# Side-chain substitutions in a minibinder against a phosphopantetheine-binding protein

The target is a phosphopantetheine-binding protein from Bacillota.

Target sequence: MEEKIVRVIKENISRPVSLDKESSLAANGIDSIEFITIVIALEEEFDIKFGDMQLVYSNYKTLGQLLSTVQQVIEEKNN

Starting binder sequence: SIIEGLIKYLIKELDKLKPKAEKVVKEEKDPEKKAKMEEILLVIQARIKDIKKKMKRLEKMKDPKKRAKFAEKLLEDAERKLDFTKEFIKENAN

Modelled complex:
């Protein structure tokens, strides 16, 4: 599950960097434009829909928070 | 189909609203409000691009049942984004 999410993230960033869950999105090389592109790509890959507040870049302090949110949305669909 | 014609109409309306939304953000003087508006504008721009991409995918679908179901979902998405973009412009024009 997490591996597939990380794969989609890496496919949608312009620079292949080592991802660190405890670092910010920006420190992982993910700007606000790339963030939105990533979330929309995740919606397609997993057939899920994020809410408007879940698309706000500044709501995520770390990459790990984004990954947890994505996993929750996927798990909620599967239930 | 009628639904696909409505989606095309909504895409044209979104294309008209996009520069108006960009103008409202450009003209905002309060740096804190402007920064929040810029995040929302990015969502608007990305959703319009995604809707256009999905419309192209829809036009290539051959299975009438899957195409109709996909079109209904896309119409809903387009209507929500039109309403959201209109409200964004209205709330921030002053």
């Amino acid at each position: 599950m997490e591996e597939k999410i990380v794969r989609v993230i890496k496919e949608n960033i312009s620079r292949p960097v080592s991802l660190d869950k405890e670092s910010s999105l920006a420190a992982n090389g993910i700007d606000s434009i790339e963030f939105i592109t990533i979330v929309i790509a995740l919606e397609e890959e997993f057939d899920i829909k994020f809410g408007d507040m879940q698309l706000v870049y500044s709501n995520y302090k770390t990459l790990g928070q984004l990954l947890s949110t994505v996993q929750q949305v996927i798990e909620e669909k599967n239930n | 189909s009628i639904i696909e014609g409505l989606i095309k109409y909504l895409i044209k309306e979104l294309d008209k609203l996009k520069p108006k939304a960009e103008k409202v953000v450009k003209e905002e003087k309060d740096p804190e409000k402007k920064a929040k508006m810029e995040e929302i504008l990015l969502v608007i721009q990305a959703r319009i691009k995604d809707i256009k991409k999905k419309m192209k995918r829809l036009e290539k679908m051959k299975d009438p049942k899957k195409r109709a179901k996909f079109a209904e979902k896309l119409l809903e998405d387009a209507e929500r984004k039109l309403d959201f973009t209109k409200e964004f412009i209205k709330e921030n024009a002053n």

All structures and binding effects described here come from computation rather than measurement.

## D50N

D50, on the binder's second helix, rests against target I40 and lies near the like charge of target E44. Predicted affinity for the D50N variant stays about the same, so the starting design remains the parent. N50 hydrogen-bonds to E44 but leaves I40, while binder K36, I40 and V43 pick up contacts elsewhere. The gains and the lost packing may offset each other.

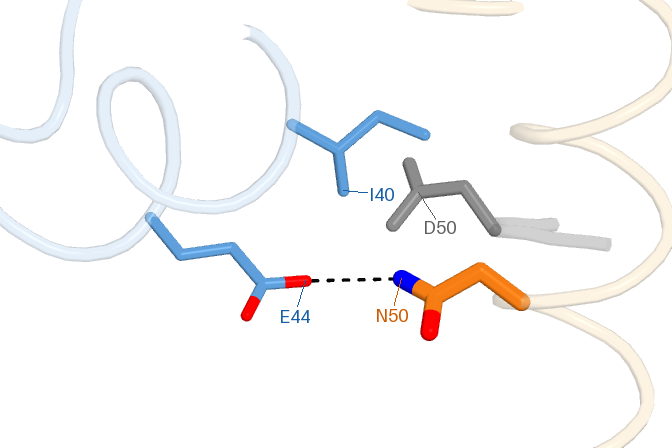
D50N beside target I40 and E44, with the old side chain in gray, the new one in orange and target residues in blue. Throughout, dashed lines are the polar contacts of just the one model drawn; the text counts only contacts that most of the models share.

## D30N

D30 lies in a binder loop and has no lasting contact with the target. The complex bearing D30N is likely no different in strength from the parent's. N30 is equally detached, and although binder D50 loses its packing on target I40, the loop charge appears to matter little.

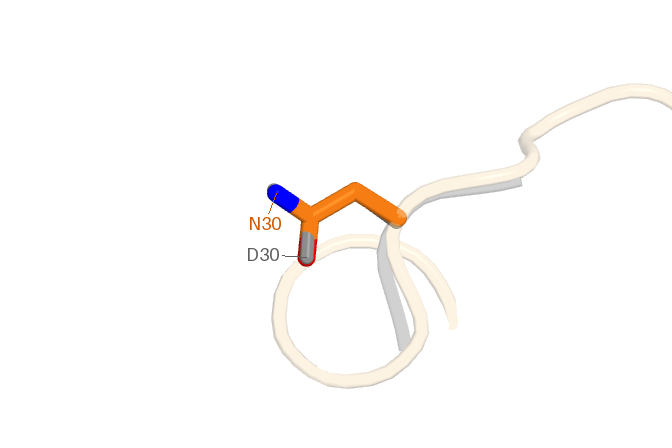
D30N, with no target residue near enough to draw.

## K18E

K18, on the binder's first helix, does not engage the target. The predicted binding verdict for K18E is steady. E18 finds no partner either, which probably explains why a full charge reversal is tolerated.

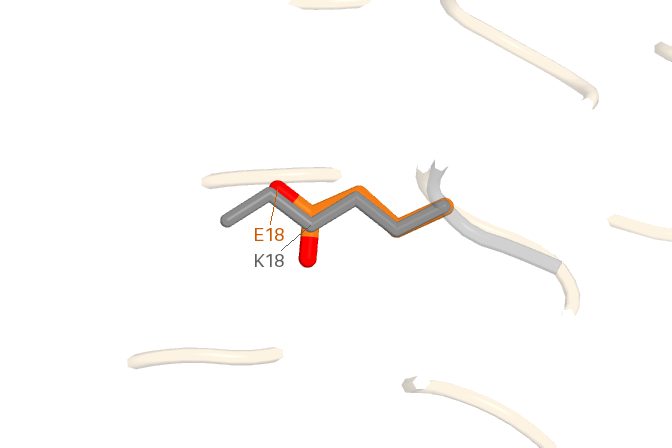
K18E, with no target residue in range.

## E39R and L42V

Both positions lie on the binder's second helix. E39 hydrogen-bonds to the side chain and backbone of target S58, while L42 only grazes target S32 and I36. Relative to the parent, the computed binding outcome for E39R with L42V is a loss. The variant has no reliable docked arrangement. Arginine cannot accept hydrogen bonds as a carboxylate does, a plausible cause, but the shorter side chain at 42 may also contribute.

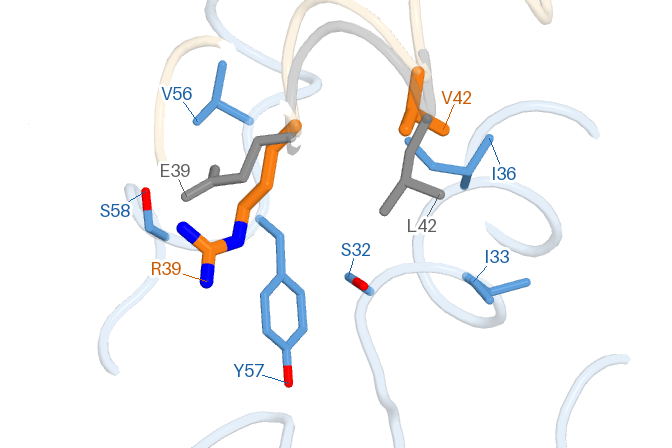
E39R and L42V with target S32, I33, I36 and V56 to S58.

## E39S and V43L

This variant changes binder E39, the partner of target S58, and binder V43, which sits a turn further along against target L55. Predicted affinity for E39S with V43L goes down sharply. The binder can no longer be placed with confidence. Serine may be too short to reach S58 and leucine may crowd L55, but the two effects cannot be separated.

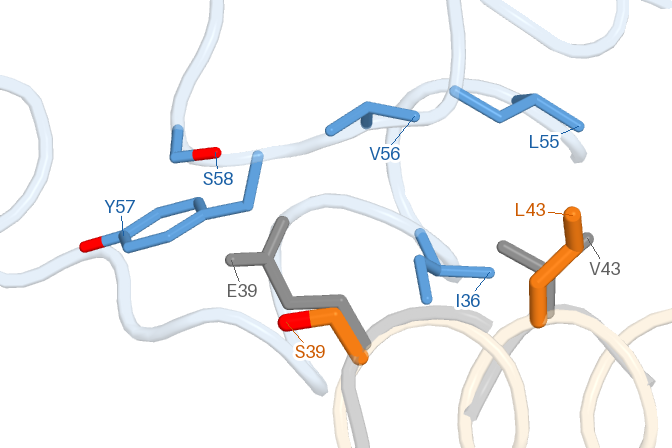
E39S and V43L laid onto the parent's pose, near target I36 and L55 to S58.

## F84L

F84, on the binder's third helix, lies against target D52. The complex bearing F84L is likely about as tight as the parent's. L84 makes no persistent contact, but binder I40 now meets D52 and binder K81 gains a salt bridge to target E43. These may compensate for the missing ring. The parent keeps F84.

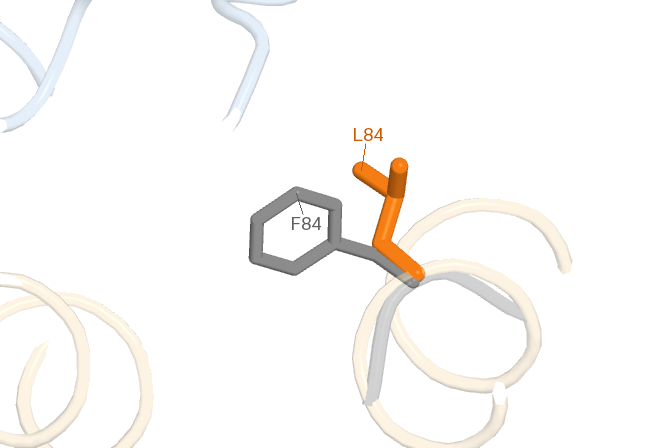
F84L, with no target residue close enough to show.

## V43D

Binder V43 presents a small, branched hydrocarbon to target L55. The predicted verdict for V43D is much worsened binding. No dependable model of the complex emerges. A carboxylate pressed against leucine would give up water without gaining a polar partner, which probably makes this nonpolar site a poor place for it.

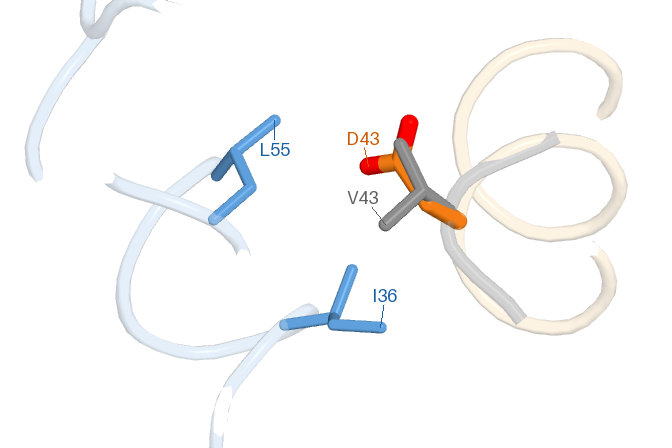
V43D laid onto the parent's pose, beside target I36 and L55.

## E39A

Alanine replaces the binder carboxylate that hydrogen-bonds to target S58. Against the parent, the computed binding outcome for E39A is a loss, and the docking becomes uncertain. Because this substitution stands alone, it shows that the glutamate matters to the prediction, presumably through bonds that a methyl group cannot make.

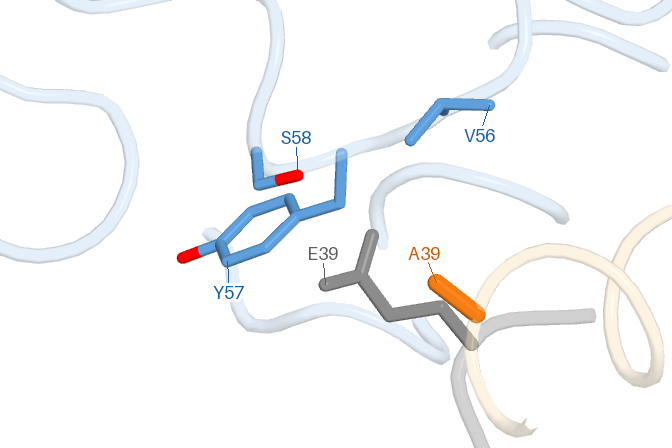
E39A with target V56, Y57 and S58.

## E39K and F84M

In the parent, binder E39 holds target S58 and binder F84 covers target D52. Predicted affinity for E39K with F84M goes down. The variant settles into no convincing position. Since leucine is tolerated at 84 and alanine is not at 39, the lysine is the likelier cause, though methionine is not tested alone.

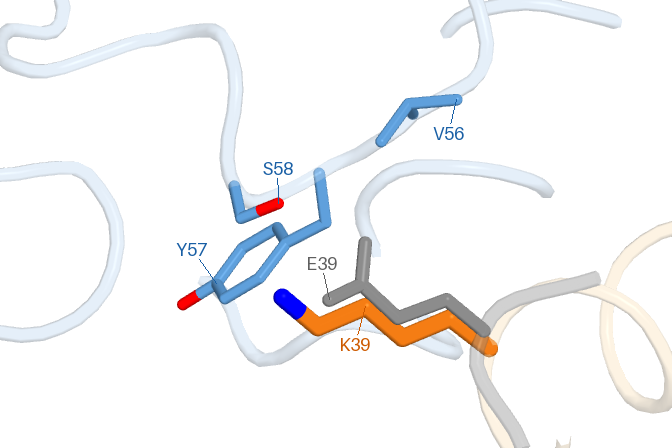
E39K laid onto the parent's pose, near target V56, Y57 and S58.

## E39T

Here a short side chain with a hydroxyl replaces the binder glutamate that reaches target S58. The complex bearing E39T is likely looser than the parent's, and its geometry is unresolved. Threonine can form hydrogen bonds, so polarity alone seems insufficient. The site may need glutamate's length, its charge or both.

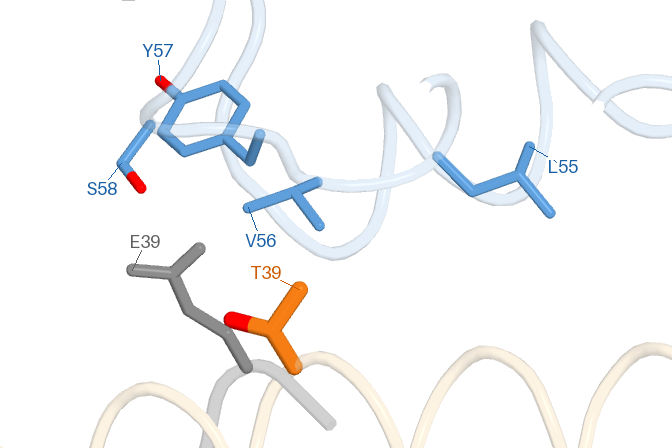
E39T with target L55, V56, Y57 and S58.

## E39D and R57Y

Binder E39 bonds to target S58, while R57, at the far end of the same helix, forms a salt bridge with target E44. The predicted verdict for E39D with R57Y is worsened binding. No trustworthy placement is found. Aspartate keeps the charge but is a methylene shorter, and tyrosine cannot form the salt bridge. Either could be responsible.

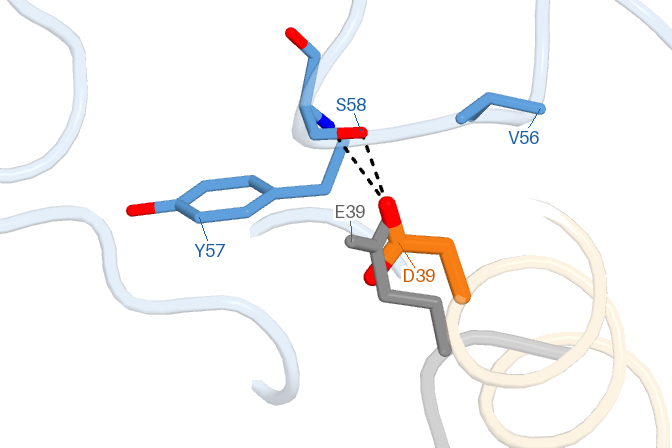
E39D with target V56, Y57 and S58.

## K81E

K81, on the binder's third helix, forms a salt bridge with target D52. Compared with the parent, the computed binding outcome for K81E is a large gain, and this variant becomes the parent.

E81 sits near the like charge of D52, so its own contact does not explain the result. Elsewhere, binder E39 adds packing against target S58 and binder F84 against target M53. Binder R47 also pairs with D52 in this design. One reading is that removing the lysine frees D52 for the arginine and lets the helices seat better.

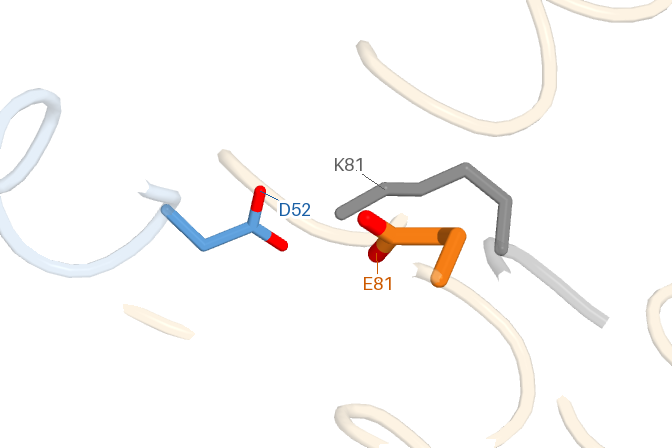
K81E beside target D52.

## R47Q and K54R

On the new parent's second helix, R47 forms salt bridges with target E43 and D52, hydrogen-bonds to the backbone of target F50 and lies against target L55. Binder K54 pairs with target E44. Both are near the positive charge of target K49.

Predicted affinity for R47Q with K54R goes down steeply, and the binding mode becomes indeterminate. Neutral glutamine cannot replace arginine's salt bridges, whereas K54R conserves charge. R47Q is therefore the stronger suspect, although neither substitution is isolated.

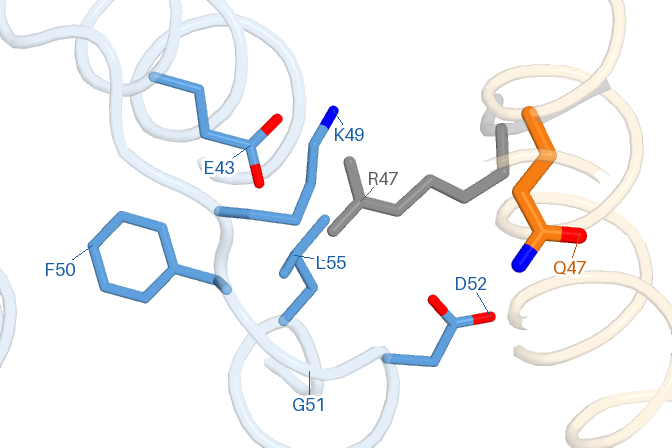
R47Q laid onto the parent's pose, among target E43, K49, F50, G51, D52 and L55.

## I2M and I3V

I2 and I3 begin the binder's first helix, and neither keeps in contact with the target. The complex bearing I2M and I3V is likely tighter than the parent's, and both substitutions are carried forward alongside K81E. M2 and V3 also stay clear of the target, so contacts offer no explanation. An effect on the binder's own packing is possible, and neither change can be credited alone.

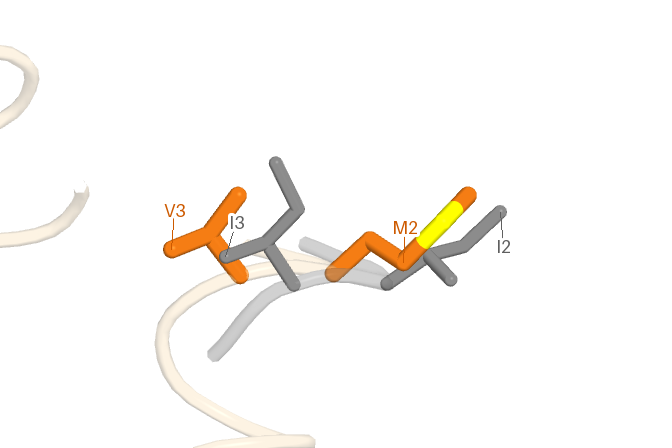
I2M and I3V, with no target residue near enough to draw.

## E87K

E87, on the binder's third helix, has no regular partner on the target. The predicted binding verdict for E87K is steady, and the parent is retained. K87 is likewise unengaged, suggesting that charge here has little bearing on recognition.

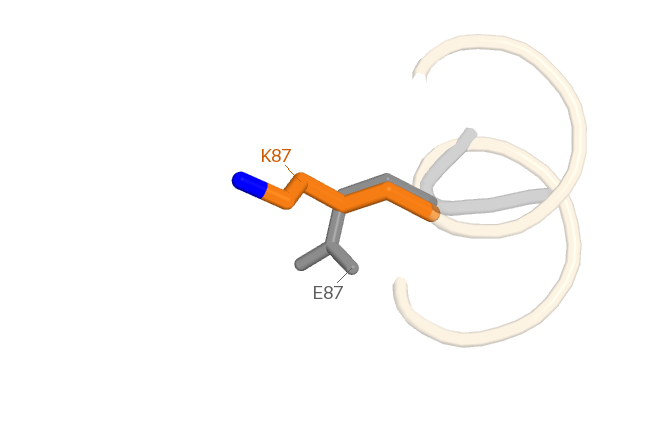
E87K, with no target residue in range.

## D50N and T85I

In the current parent, binder D50 rests on target I40, while T85 on the third helix makes no sustained target contact. Against this parent, the computed binding outcome for D50N with T85I is a large loss.

N50 stays on I40 and adds a hydrogen bond to target E44, and I85 remains out of contact. Further along, binder I40 gains packing on target D52, L55 and V56, but binder K36 loses its hydrogen bond to target S58 and binder E39 no longer nestles against V56 and S58. The loosened grip around S58 may outweigh the additions.

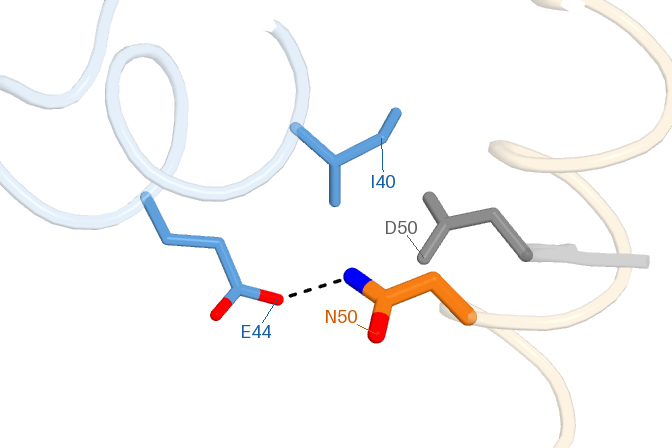
D50N with target I40 and E44.

## D50N

The current parent now receives D50N alone, again changing the binder residue that lies on target I40. Predicted affinity for this variant goes down markedly, so T85I is not needed for such a decline.

N50 bonds to target E44 and leaves I40. Binder I40 trades target M53 for D52, L55 and V56, while the K36 hydrogen bond and E39 packing at target S58 vanish again. The starting design has neither of these S58 contacts to lose, which may be why it tolerates the same substitution. A neutral result need not transfer to another parent.

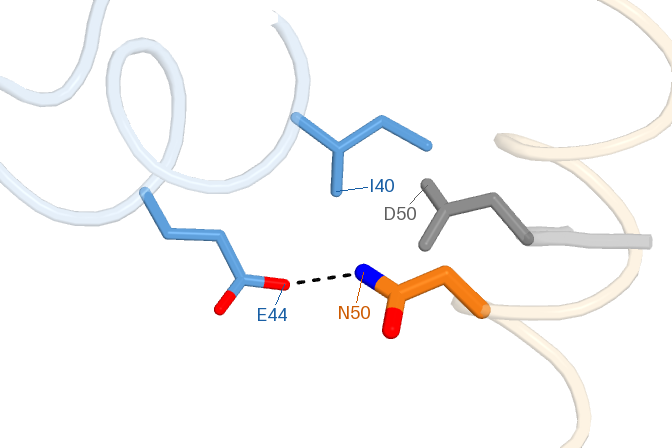
D50N alone, beside target I40 and E44.

## D77M

D77, on the binder's third helix, forms a salt bridge with K49 in a target loop. The complex bearing D77M is likely much looser than the parent's. M77 finds no stable contact, and binder E39 loses its packing on target S58. Binder K54 no longer lies near K49, but that relief is apparently insufficient. The salt bridge probably helps hold the third helix against the loop.

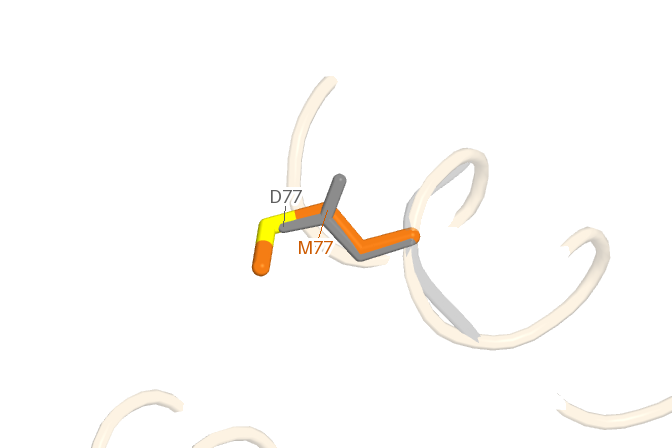
D77M, with no target residue close enough to show.

## I51R

I51, on the binder's second helix, has no consistent target contact. The predicted verdict for I51R is greatly worsened binding. R51 forms a salt bridge with target E44, but the binder shifts on the target. Binder I40 leaves target M53 for D52 and V56, and binder L42 meets target I36, while the K36 hydrogen bond and E39 packing at target S58 are lost. The new ion pair seems to come at the expense of a better overall fit.

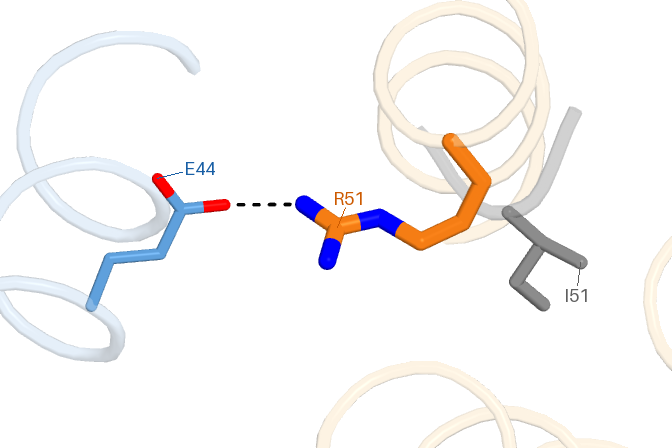
I51R beside target E44.

## The resulting design

The best design carries I2M, I3V and K81E. It is predicted to bind far better than the starting design, and its interface is modelled with confidence.

Final binder sequence: SMVEGLIKYLIKELDKLKPKAEKVVKEEKDPEKKAKMEEILLVIQARIKDIKKKMKRLEKMKDPKKRAKFAEKLLEDAERELDFTKEFIKENAN

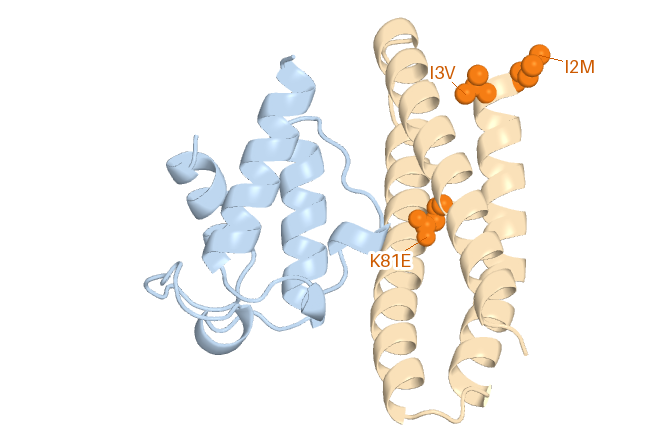
The whole final complex, with the target in pale blue, the binder in pale orange and the side chains that differ from the start as orange spheres.

## What this target wants from a binder

The predictions favor a second helix anchored at target S58. Binder position 39 wants glutamate, which in the final model hydrogen-bonds to the S58 side chain and the backbone of Y57 and S58. Every variant that replaces it fares worse. Binder K36 adds hydrogen bonds to target S58 and N59. Nearby, nonpolar side chains suit the surface, with binder I40 on target M53 and a compact V43 against target I36, D52 and L55.

Charged residues carry much of the rest. Binder R47 bridges target E43 and D52, and binder D77 pairs with target K49. Binder R57 and K73 meet target E44 and D47 respectively, though neither is tested alone. The models prefer glutamate to lysine at binder position 81 and, in the improved design, aspartate to asparagine at 50. They also favor M2 and V3 as a pair. Binder F84 covers target D52 and M53, although leucine serves about as well in the starting design, and positions 18, 30 and 87 tolerate the charge changes tried.

The predictions argue against an acid at binder position 43, arginine at 51 and removal of the charge at 77, and probably at 47 too. Above all, they disfavor a new local hydrogen bond or salt bridge that comes at the cost of the fit around target S58.